Nanobody designs against a nuclear transport factor 2 family protein

The starting design is a 117-residue nanobody (VHH) that sits across a helix and the neighbouring strands of its target, a nuclear transport factor 2 family protein from Planctomycetota. All structures and outcomes here reflect how a prediction model sees the interface, and none is a laboratory measurement.

Target sequence: MSTVTRRRWSLAAILCLGLLAAVSARGQSAADDAREQEVRDLIDRYFRTWSAQDIDRYGQCFAPQAVVQLVDAKGGLTTMPLGPFLRSQQEAQRRATAPMTETPESIAIRFDAKLAHALVYWKLVDGPRTEYGYDHFTFVRQDGKWRIAHLVFYAVSEAKPG

Starting design: QVQLAESGGGLVQPGGSLRLSCSASGGTDSILIMGWYRQAPGKQRELVASILFLPTDRTNYADSVKGRFTISRDNVEKRVYLEMNNLKPEDTAVYYCNAFALDGEYWGQGTQVTVSS

Computed backbone of the complex, before any changes:
């Protein structure tokens, strides 16, 4: 008569290993979620303040040393320091004859050791006209806050229905 | 420095059409907005139409000209046009080209448009 002895893992040991892995993964995931949410909140504030025509608060989304670049339809690159860029946005608002809203339609955020980057697909509504485009953000952390250090943007040539 | 040159003004009958042109030269890569203003005798200068180049061409019109006037630009150069249709006596003014650039705002000399029978 042979007897088979079956060894079982201790439920406490399995739970401790699973708890340590889960706590570690949750801790990293919670920290990653928190900093991602901070960058999402900054991106939301960027679009919301622009749509509200509050260029002063819009400008506060940027680091003072920020640079903005536009890629035009021919692939030419225009480089603007923050000050001149904000003045151009303020002047465009003074000339506007109807409200405009710009909203992020999709947001992809990446982090490395120091920086964050976002690719944002945006939608602009300007009366009956709708435009789309992309914002490429590079973010820096300054004094406990994320700020835009670099923006490259362009529109896509999607025409509204006639 | 940016220089602006207007052309195309003149005398036209009510209901007629004119096309204004403005050419920008000297440092034109810095120009972000161009437009047309007008000033009638005894009135303040007023925006007629503008075109913002960021990120694509974005146009604005004064209510008094919407549907009658069209601002457009040359795709290659910083040159803008104002096509004025169904002209009215109230459109009589000096029309000024305007450019808003990274380093400041620039104005043309003006061109007279007179709508009279």
């Amino acid at each position: 008569m042979s007897t088979v002895t079956r060894r079982r893992w201790s439920l406490a040991a399995i739970l401790c290993l699973g708890l340590l892995a889960a706590v570690s993964a949750r801790g990293q995931s919670a920290a990653d979620d928190a900093r991602e949410q901070e960058v999402r909140d900054l991106i939301d504030r960027y679009f919301r303040t622009w749509s509200a025509q509050d260029i002063d608060r819009y400008g506060q989304c940027f680091a003072p040393q920020a640079v903005v670049q536009l890629v035009d339809a021919k692939g030419g690159l225009t480089t603007m320091p923050l000050g001149p860029f904000l003045r151009s946005q303020q002047e465009a608002q003074r000339r506007a004859t109807a409200p405009m809203t710009e909203t992020p339609e999709s947001i992809a955020i990446r982090f490395d050791a120091k920086l964050a980057h976002a690719l944002v697909y945006w939608k602009l509504v300007d009366g009956p006209r709708t435009e789309y485009g992309y914002d490429h953000f590079t973010f820096v952390r300054q004094d406990g806050k994320w700020r835009i250090a670099h923006l490259v943007f362009y529109a896509v040539s999607e025409a509204k229905p006639g | 420095q940016v220089q602006l040159a207007e052309s195309g003004g003149g005398l036209v009958q009510p209901g007629g059409s004119l096309r204004l042109s403005c050419s920008a030269s000297g440092g034109t890569d810095s120009i972000l907005i161009m437009g047309w203003y007008r000033q009638a005798p005894g009135k303040q200068r007023e925006l007629v139409a503008s075109i913002l180049f960021l990120p694509t061409d974005r146009t604005n019109y004064a209510d008094s000209v919407k549907g009658r006037f069209t601002i457009s630009r040359d795709n290659v150069e910083k040159r803008v046009y104002l096509e004025m249709n169904n002209l009215k006596p109230e459109d009589t003014a000096v029309y000024y080209c305007n450019a808003f650039a990274l380093d400041g705002e620039y104005w043309g000399q003006g061109t007279q448009v007179t709508v009279s029978s």

Residues are numbered sequentially along each chain, without an antibody numbering scheme. The binder meets the target's helix with Ile33 of CDR1, Leu52 of CDR2 and Phe100 of CDR3. On that helix, the target's Arg95 is surrounded by binder residues, including framework Leu47 and Asn60 and CDR3 Asn98 and Glu105. The binder's Leu32 and Leu102 rest against the target's Met80, while CDR2 residues 54 to 58 reach across the strands and to the target's Met100.

1. N98D, in CDR3, ranks better than the starting design. The binder's Asn98 hydrogen-bonds to the target's Arg95, and Asp98 turns that contact into a salt bridge. Aspartate has nearly the same shape as asparagine, so the gain probably comes from adding a complementary charge where the geometry already fits. This becomes the best design so far.

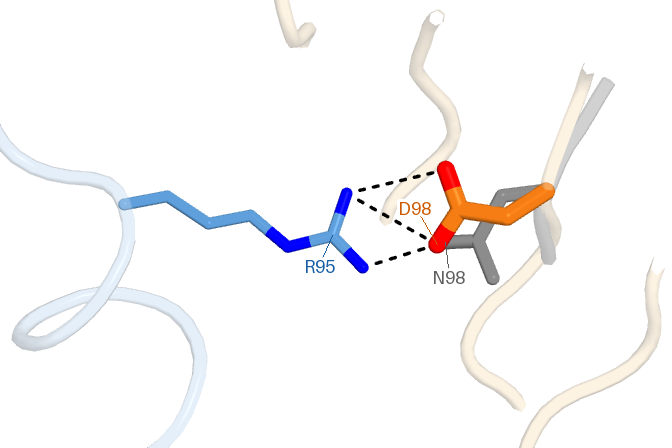
N98D beside the target's Arg95, with the old side chain in gray, the new one in orange and the target in blue. These views use one predicted model apiece and draw its polar contacts as dashes; the description keeps to bonds found in a majority of the models.

2. I33Y, in CDR1, brings a large predicted loss. The binder's Ile33 lies against Glu91, Ala92 and Arg95 of the target's helix. Tyrosine keeps these contacts and adds a hydrogen bond to the backbone of the target's Ser88. Elsewhere, CDR2 picks up some packing, but the binder's Leu52 leaves Ala92, and hydrogen bonds to the target's Glu131 and Thr97 disappear. The larger ring seems to shift how the binder sits, and Ile33 stays.

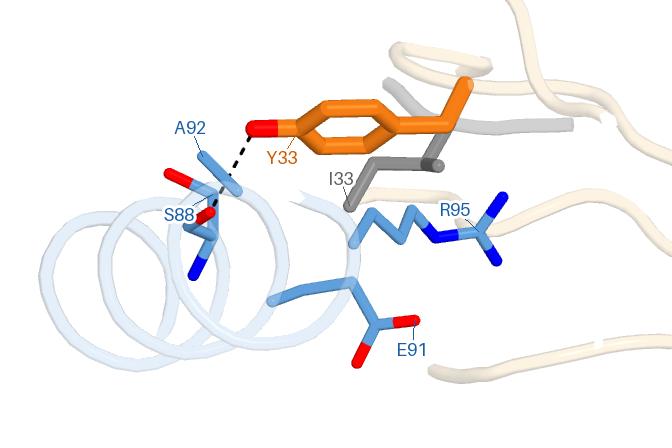
I33Y with the target's Ser88, Glu91, Ala92 and Arg95.

3. With L32K, also in CDR1, the modelled interaction gets much weaker. The binder's Leu32 packs against Met80 on a target strand, whereas lysine only grazes the target's Thr78, Met80 and Ser88. The likely cost is trading a hydrophobic contact for a charge that has no partner.

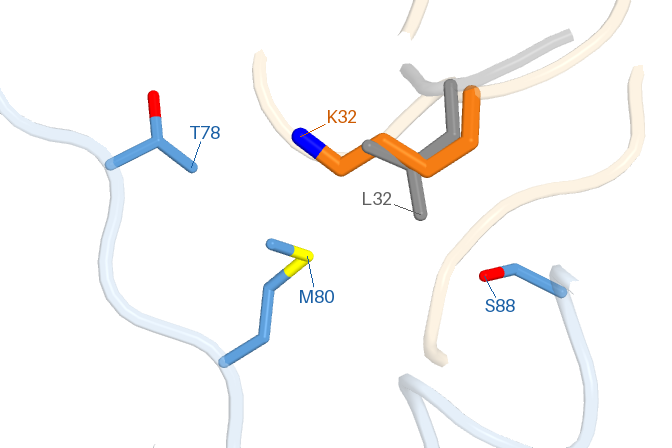
L32K with the target's Thr78, Met80 and Ser88.

4. L32N ranks far worse than the best design so far. Asparagine makes a hydrogen bond to the target's Ser88 but gives up the packing against Met80. A polar contact, which has to compete with water, appears to be poor compensation. The binder keeps Leu32.

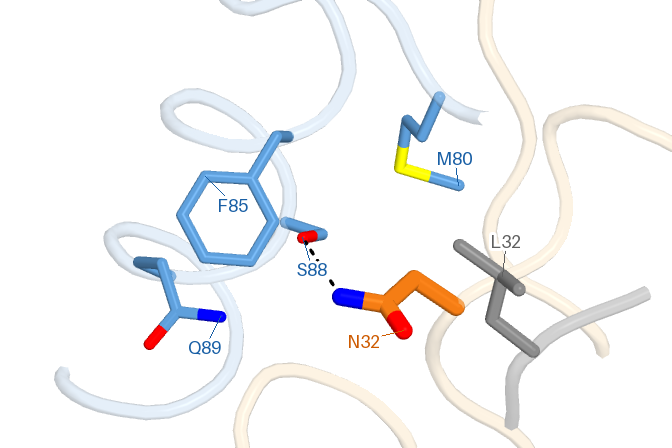
L32N with the target's Met80, Phe85, Ser88 and Gln89.

5. L32F+L52N+D98N sharply reduces predicted binding. The binder's Phe32 lies against the target's Ser88 instead of Met80, Asn52 hardly reaches the target's Ala92, and Asn98 returns the Arg95 salt bridge to a hydrogen bond. That last replacement undoes an earlier gain, but this design alone cannot divide the loss among the three. None is carried forward.

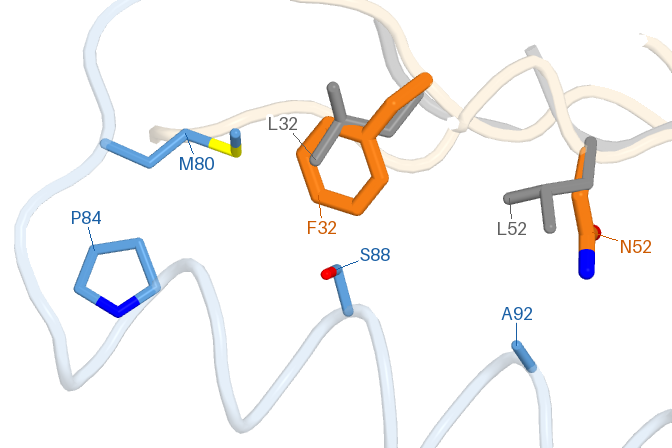
L32F and L52N with the target's Met80, Pro84, Ser88 and Ala92.

6. L52N alone leaves predicted binding about unchanged. This CDR2 position loses most of its contact with the target's Ala92, so leucine's packing there apparently contributes little. That points to L32F, D98N or the combination as the source of the previous loss. The best design so far retains Leu52.

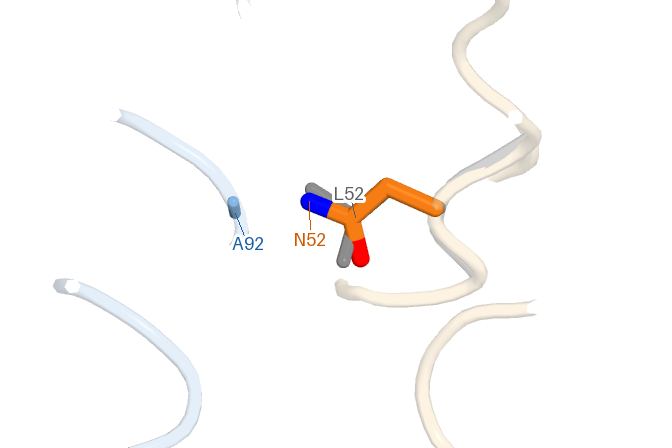
L52N beside the target's Ala92.

7. D98E gives a large predicted loss. Both acids form a salt bridge with the target's Arg95, but glutamate is one methylene longer. With it, the binder's Ile33 loses contact with the target's Ala92, and the binder's Tyr37 loses a hydrogen bond to the target's Arg94. Fitting the longer side chain may displace the helix from its other partners. Asp98 stays.

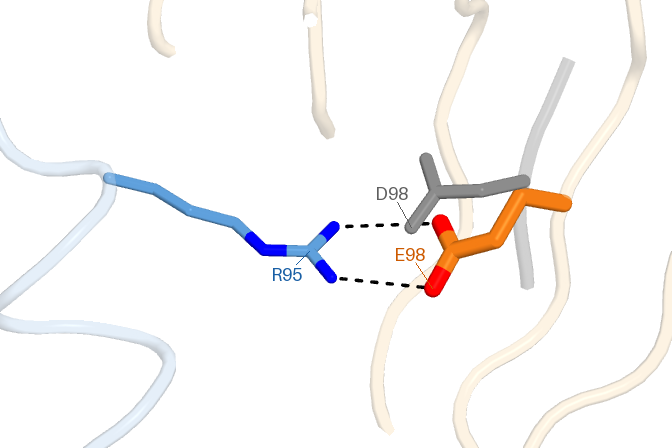
D98E beside the target's Arg95.

8. L52I improves predicted binding. Leucine and isoleucine both pack against the target's Ala92, so the contacts do not explain the difference. Isoleucine branches closer to the backbone and might fit or steady this part of CDR2 better. The best design so far now carries N98D+L52I.

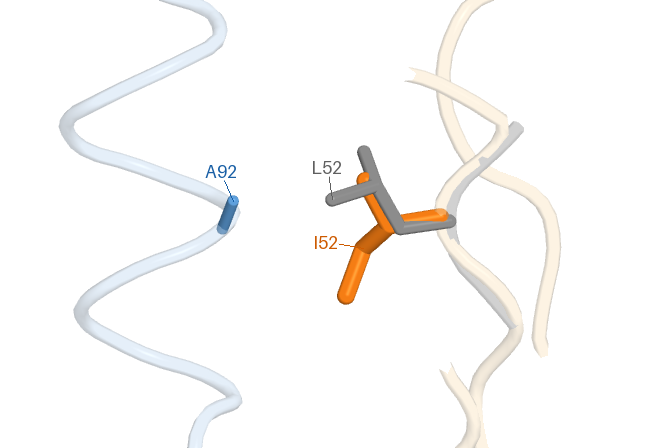
L52I beside the target's Ala92.

9. S30G, in CDR1, ranks about the same. Neither serine nor glycine makes a lasting contact with the target, which fits the lack of effect. The replacement is not kept.

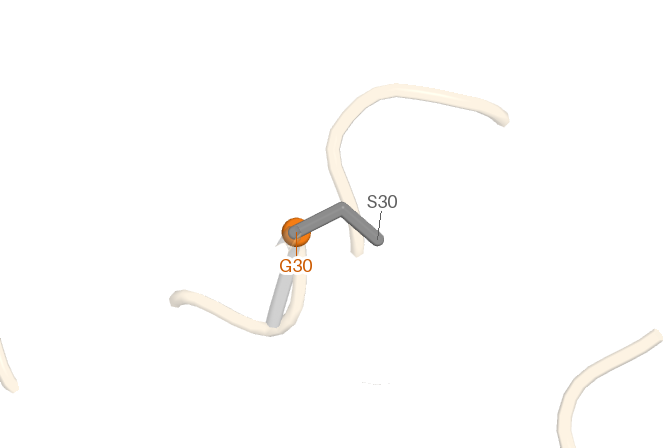
S30G, with no target residue near enough to be drawn.

10. The modelled interaction gets weaker with E105D, in CDR3. The binder's Glu105 forms a salt bridge with the target's Arg95, although it also lies near the like charge of the target's Glu91. Aspartate scarcely touches Arg95, presumably because it is too short, and Glu105 stays. The same arginine thus seems to need a short acid at binder position 98 and a long one at 105.

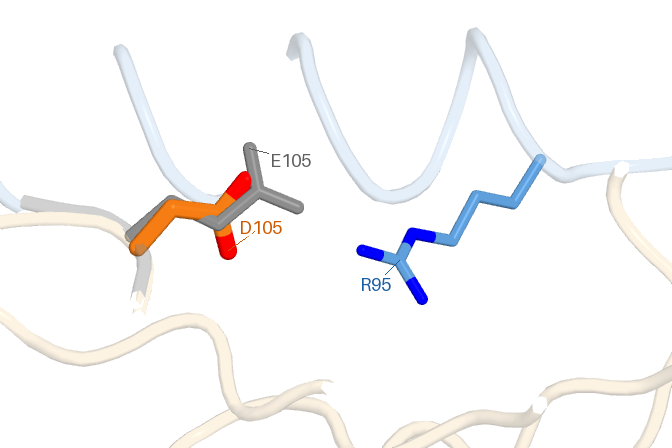
E105D beside the target's Arg95.

11. L54I+P55A+T56N, all in CDR2, yields a predicted gain. Ile54 packs against the target's Leu70, as leucine does. Ala55 gives up proline's contacts with the target's Trp122, Phe153, Tyr154 and Ala155 and only brushes Glu131. Asn56 keeps threonine's hydrogen bond to the target's Glu131 and its contact with Ala155, and also packs against Glu131. Elsewhere, the binder's Ser50 meets the target's Arg95, while its Asn60 loses a hydrogen bond to the target's Thr97 backbone. Removing proline may let the loop settle differently, but no single replacement can be credited. All three join the best design so far.

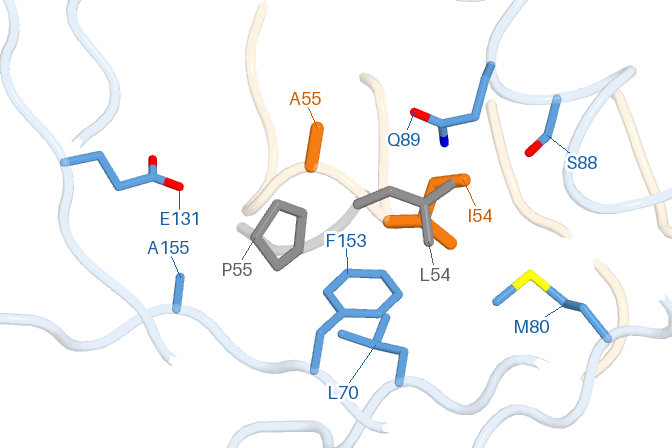
L54I and P55A with target residues including Leu70, Met80, Glu131, Phe153 and Ala155.

12. L32N+I54W+N56G ranks far worse. Asn32 is left with only slight contact with the target's Met80 and Ser88. Trp54 lies against Gln89 and Ala92 on the target's helix instead of Leu70, and Gly56 has no side chain to hydrogen-bond to the target's Glu131. L32N is already very costly alone in design 4, so the effect of the other two is uncertain. All three are dropped.

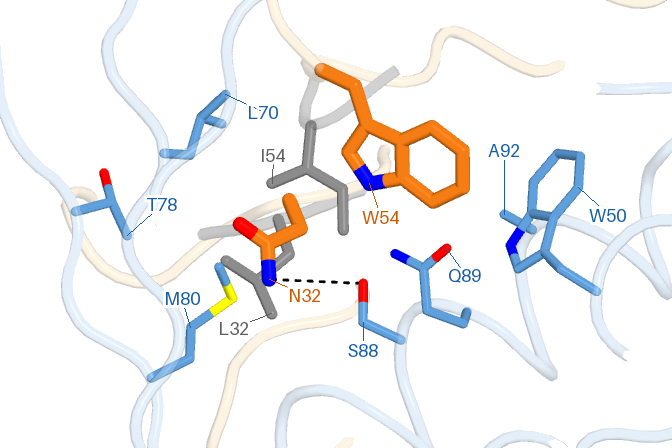
I54W and L32N with target residues including Leu70, Met80, Ser88, Gln89 and Ala92.

13. F100Q, in CDR3, reduces predicted binding. The binder's Phe100 covers Arg87, Ser88 and Glu91 on the target's helix, and glutamine holds only the Glu91 contact. A new backbone hydrogen bond from the binder's Leu102 to Arg87 apparently cannot make up for the broad face of the ring. Phe100 is retained.

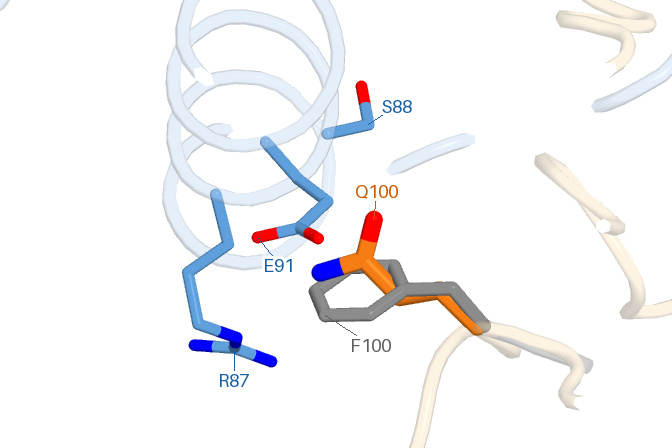
F100Q with the target's Arg87, Ser88 and Glu91.

14. I33Q+R58L+E105L produces a large predicted loss. The model cannot place this binder on the target with confidence, so its new contacts are unknown. The replacements alter Ile33 on the target's helix and Arg58 against the target's Met100, and remove an acid that pairs with Arg95. Any of these could contribute, and none is kept.

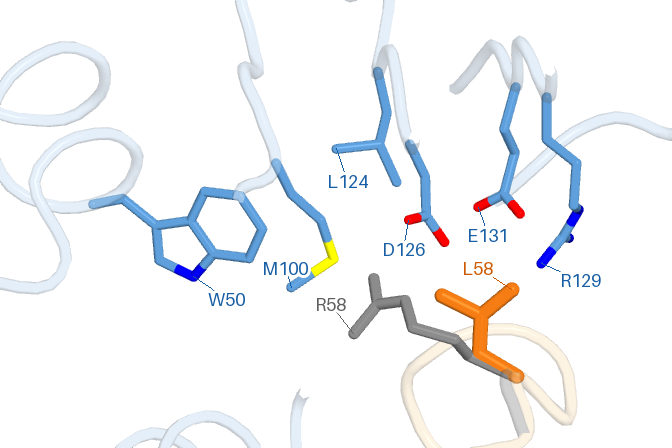
R58L, laid onto the earlier design's pose, with target residues including Met100, Asp126, Arg129 and Glu131.

15. With D29K, in CDR1, predicted binding is essentially unchanged. Neither side chain is in steady contact with the target, which probably explains why even a charge reversal is tolerated. Asp29 remains.

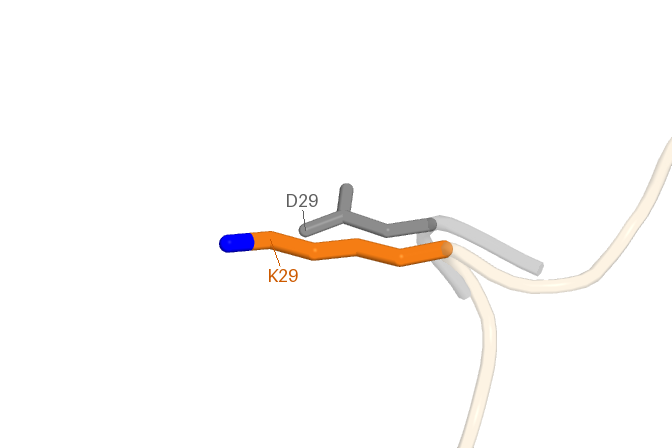
D29K, with no target residue near enough to be drawn.

16. R58S, in CDR2, ranks worse. The binder's Arg58 packs against Met100 in a target loop. Serine instead hydrogen-bonds to the target's Asp126 and Arg129, and the binder's Asn56 loses its hydrogen bond to the target's Glu131. The new polar contacts seem to be worth less than the packing and the neighbouring bond, so Arg58 stays.

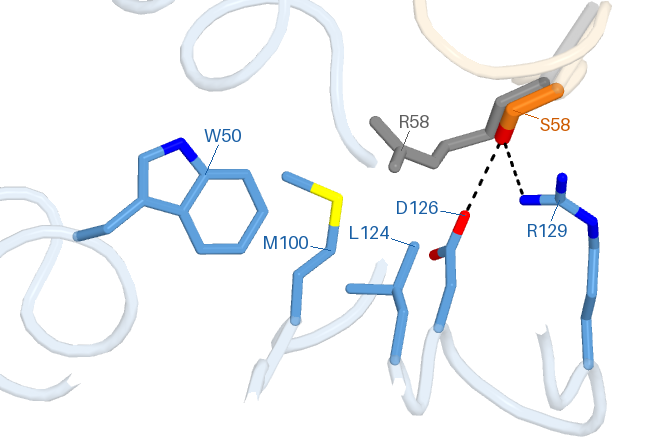
R58S with the target's Trp50, Met100, Leu124, Asp126 and Arg129.

17. R58F makes the modelled interaction much weaker. Phenylalanine still packs against the target's Met100 and also meets Asp126, while the binder's Thr59 gains a hydrogen bond to the target's Arg129. These contacts do not readily explain the loss. A rigid nonpolar ring may sit poorly beside charged target residues, whereas arginine offers both a long flexible stem and a polar tip. The replacement is not kept.

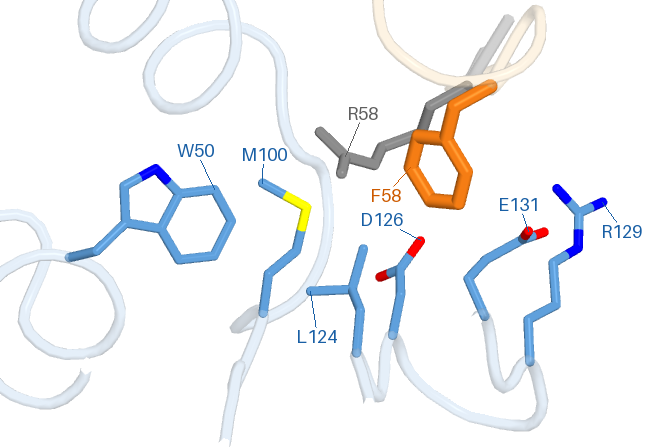
R58F with the target's Trp50, Met100, Leu124, Asp126, Arg129 and Glu131.

The best design overall is design 11, which carries L52I+L54I+P55A+T56N+N98D. It ranks far better than the starting design, and its interface is predicted with confidence.

Final design: QVQLAESGGGLVQPGGSLRLSCSASGGTDSILIMGWYRQAPGKQRELVASIIFIANDRTNYADSVKGRFTISRDNVEKRVYLEMNNLKPEDTAVYYCDAFALDGEYWGQGTQVTVSS

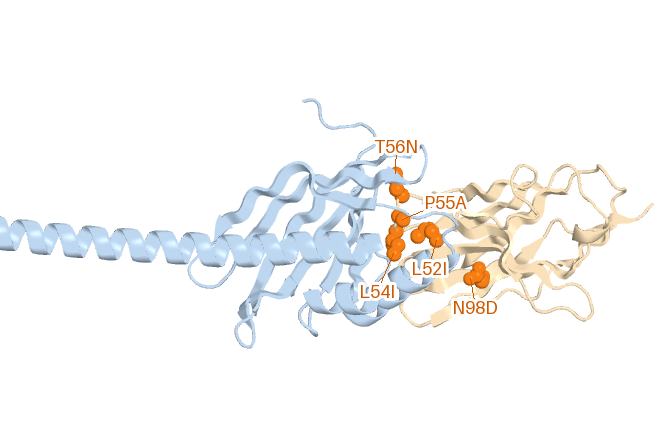
The final complex, with the target in pale blue, the binder in pale orange and the side chains that differ from the start as orange spheres.

Against this target, the predictions favor a binder that surrounds Arg95 with acids of suitable reach: aspartate at binder position 98 and glutamate at 105. Along the same target helix, they favor isoleucine at binder positions 33 and 52 and a phenylalanine ring at 100. On the strands, they favor the binder's Leu32 against the target's Met80. In CDR2, Ile54, Ala55 and Asn56 are favored as a set, with Ile54 on the target's Leu70 and Asn56 hydrogen-bonded to its Glu131, and the binder's Arg58 is preferred against the target's Met100. Binder positions 29 and 30 are indifferent to the replacements tried.

The predictions disfavor changing the length of either acid, a bulky ring at binder position 33, lysine or asparagine at 32, glutamine at 100, and serine or phenylalanine at 58. They also repeatedly disfavor gaining a hydrogen bond at the expense of existing packing.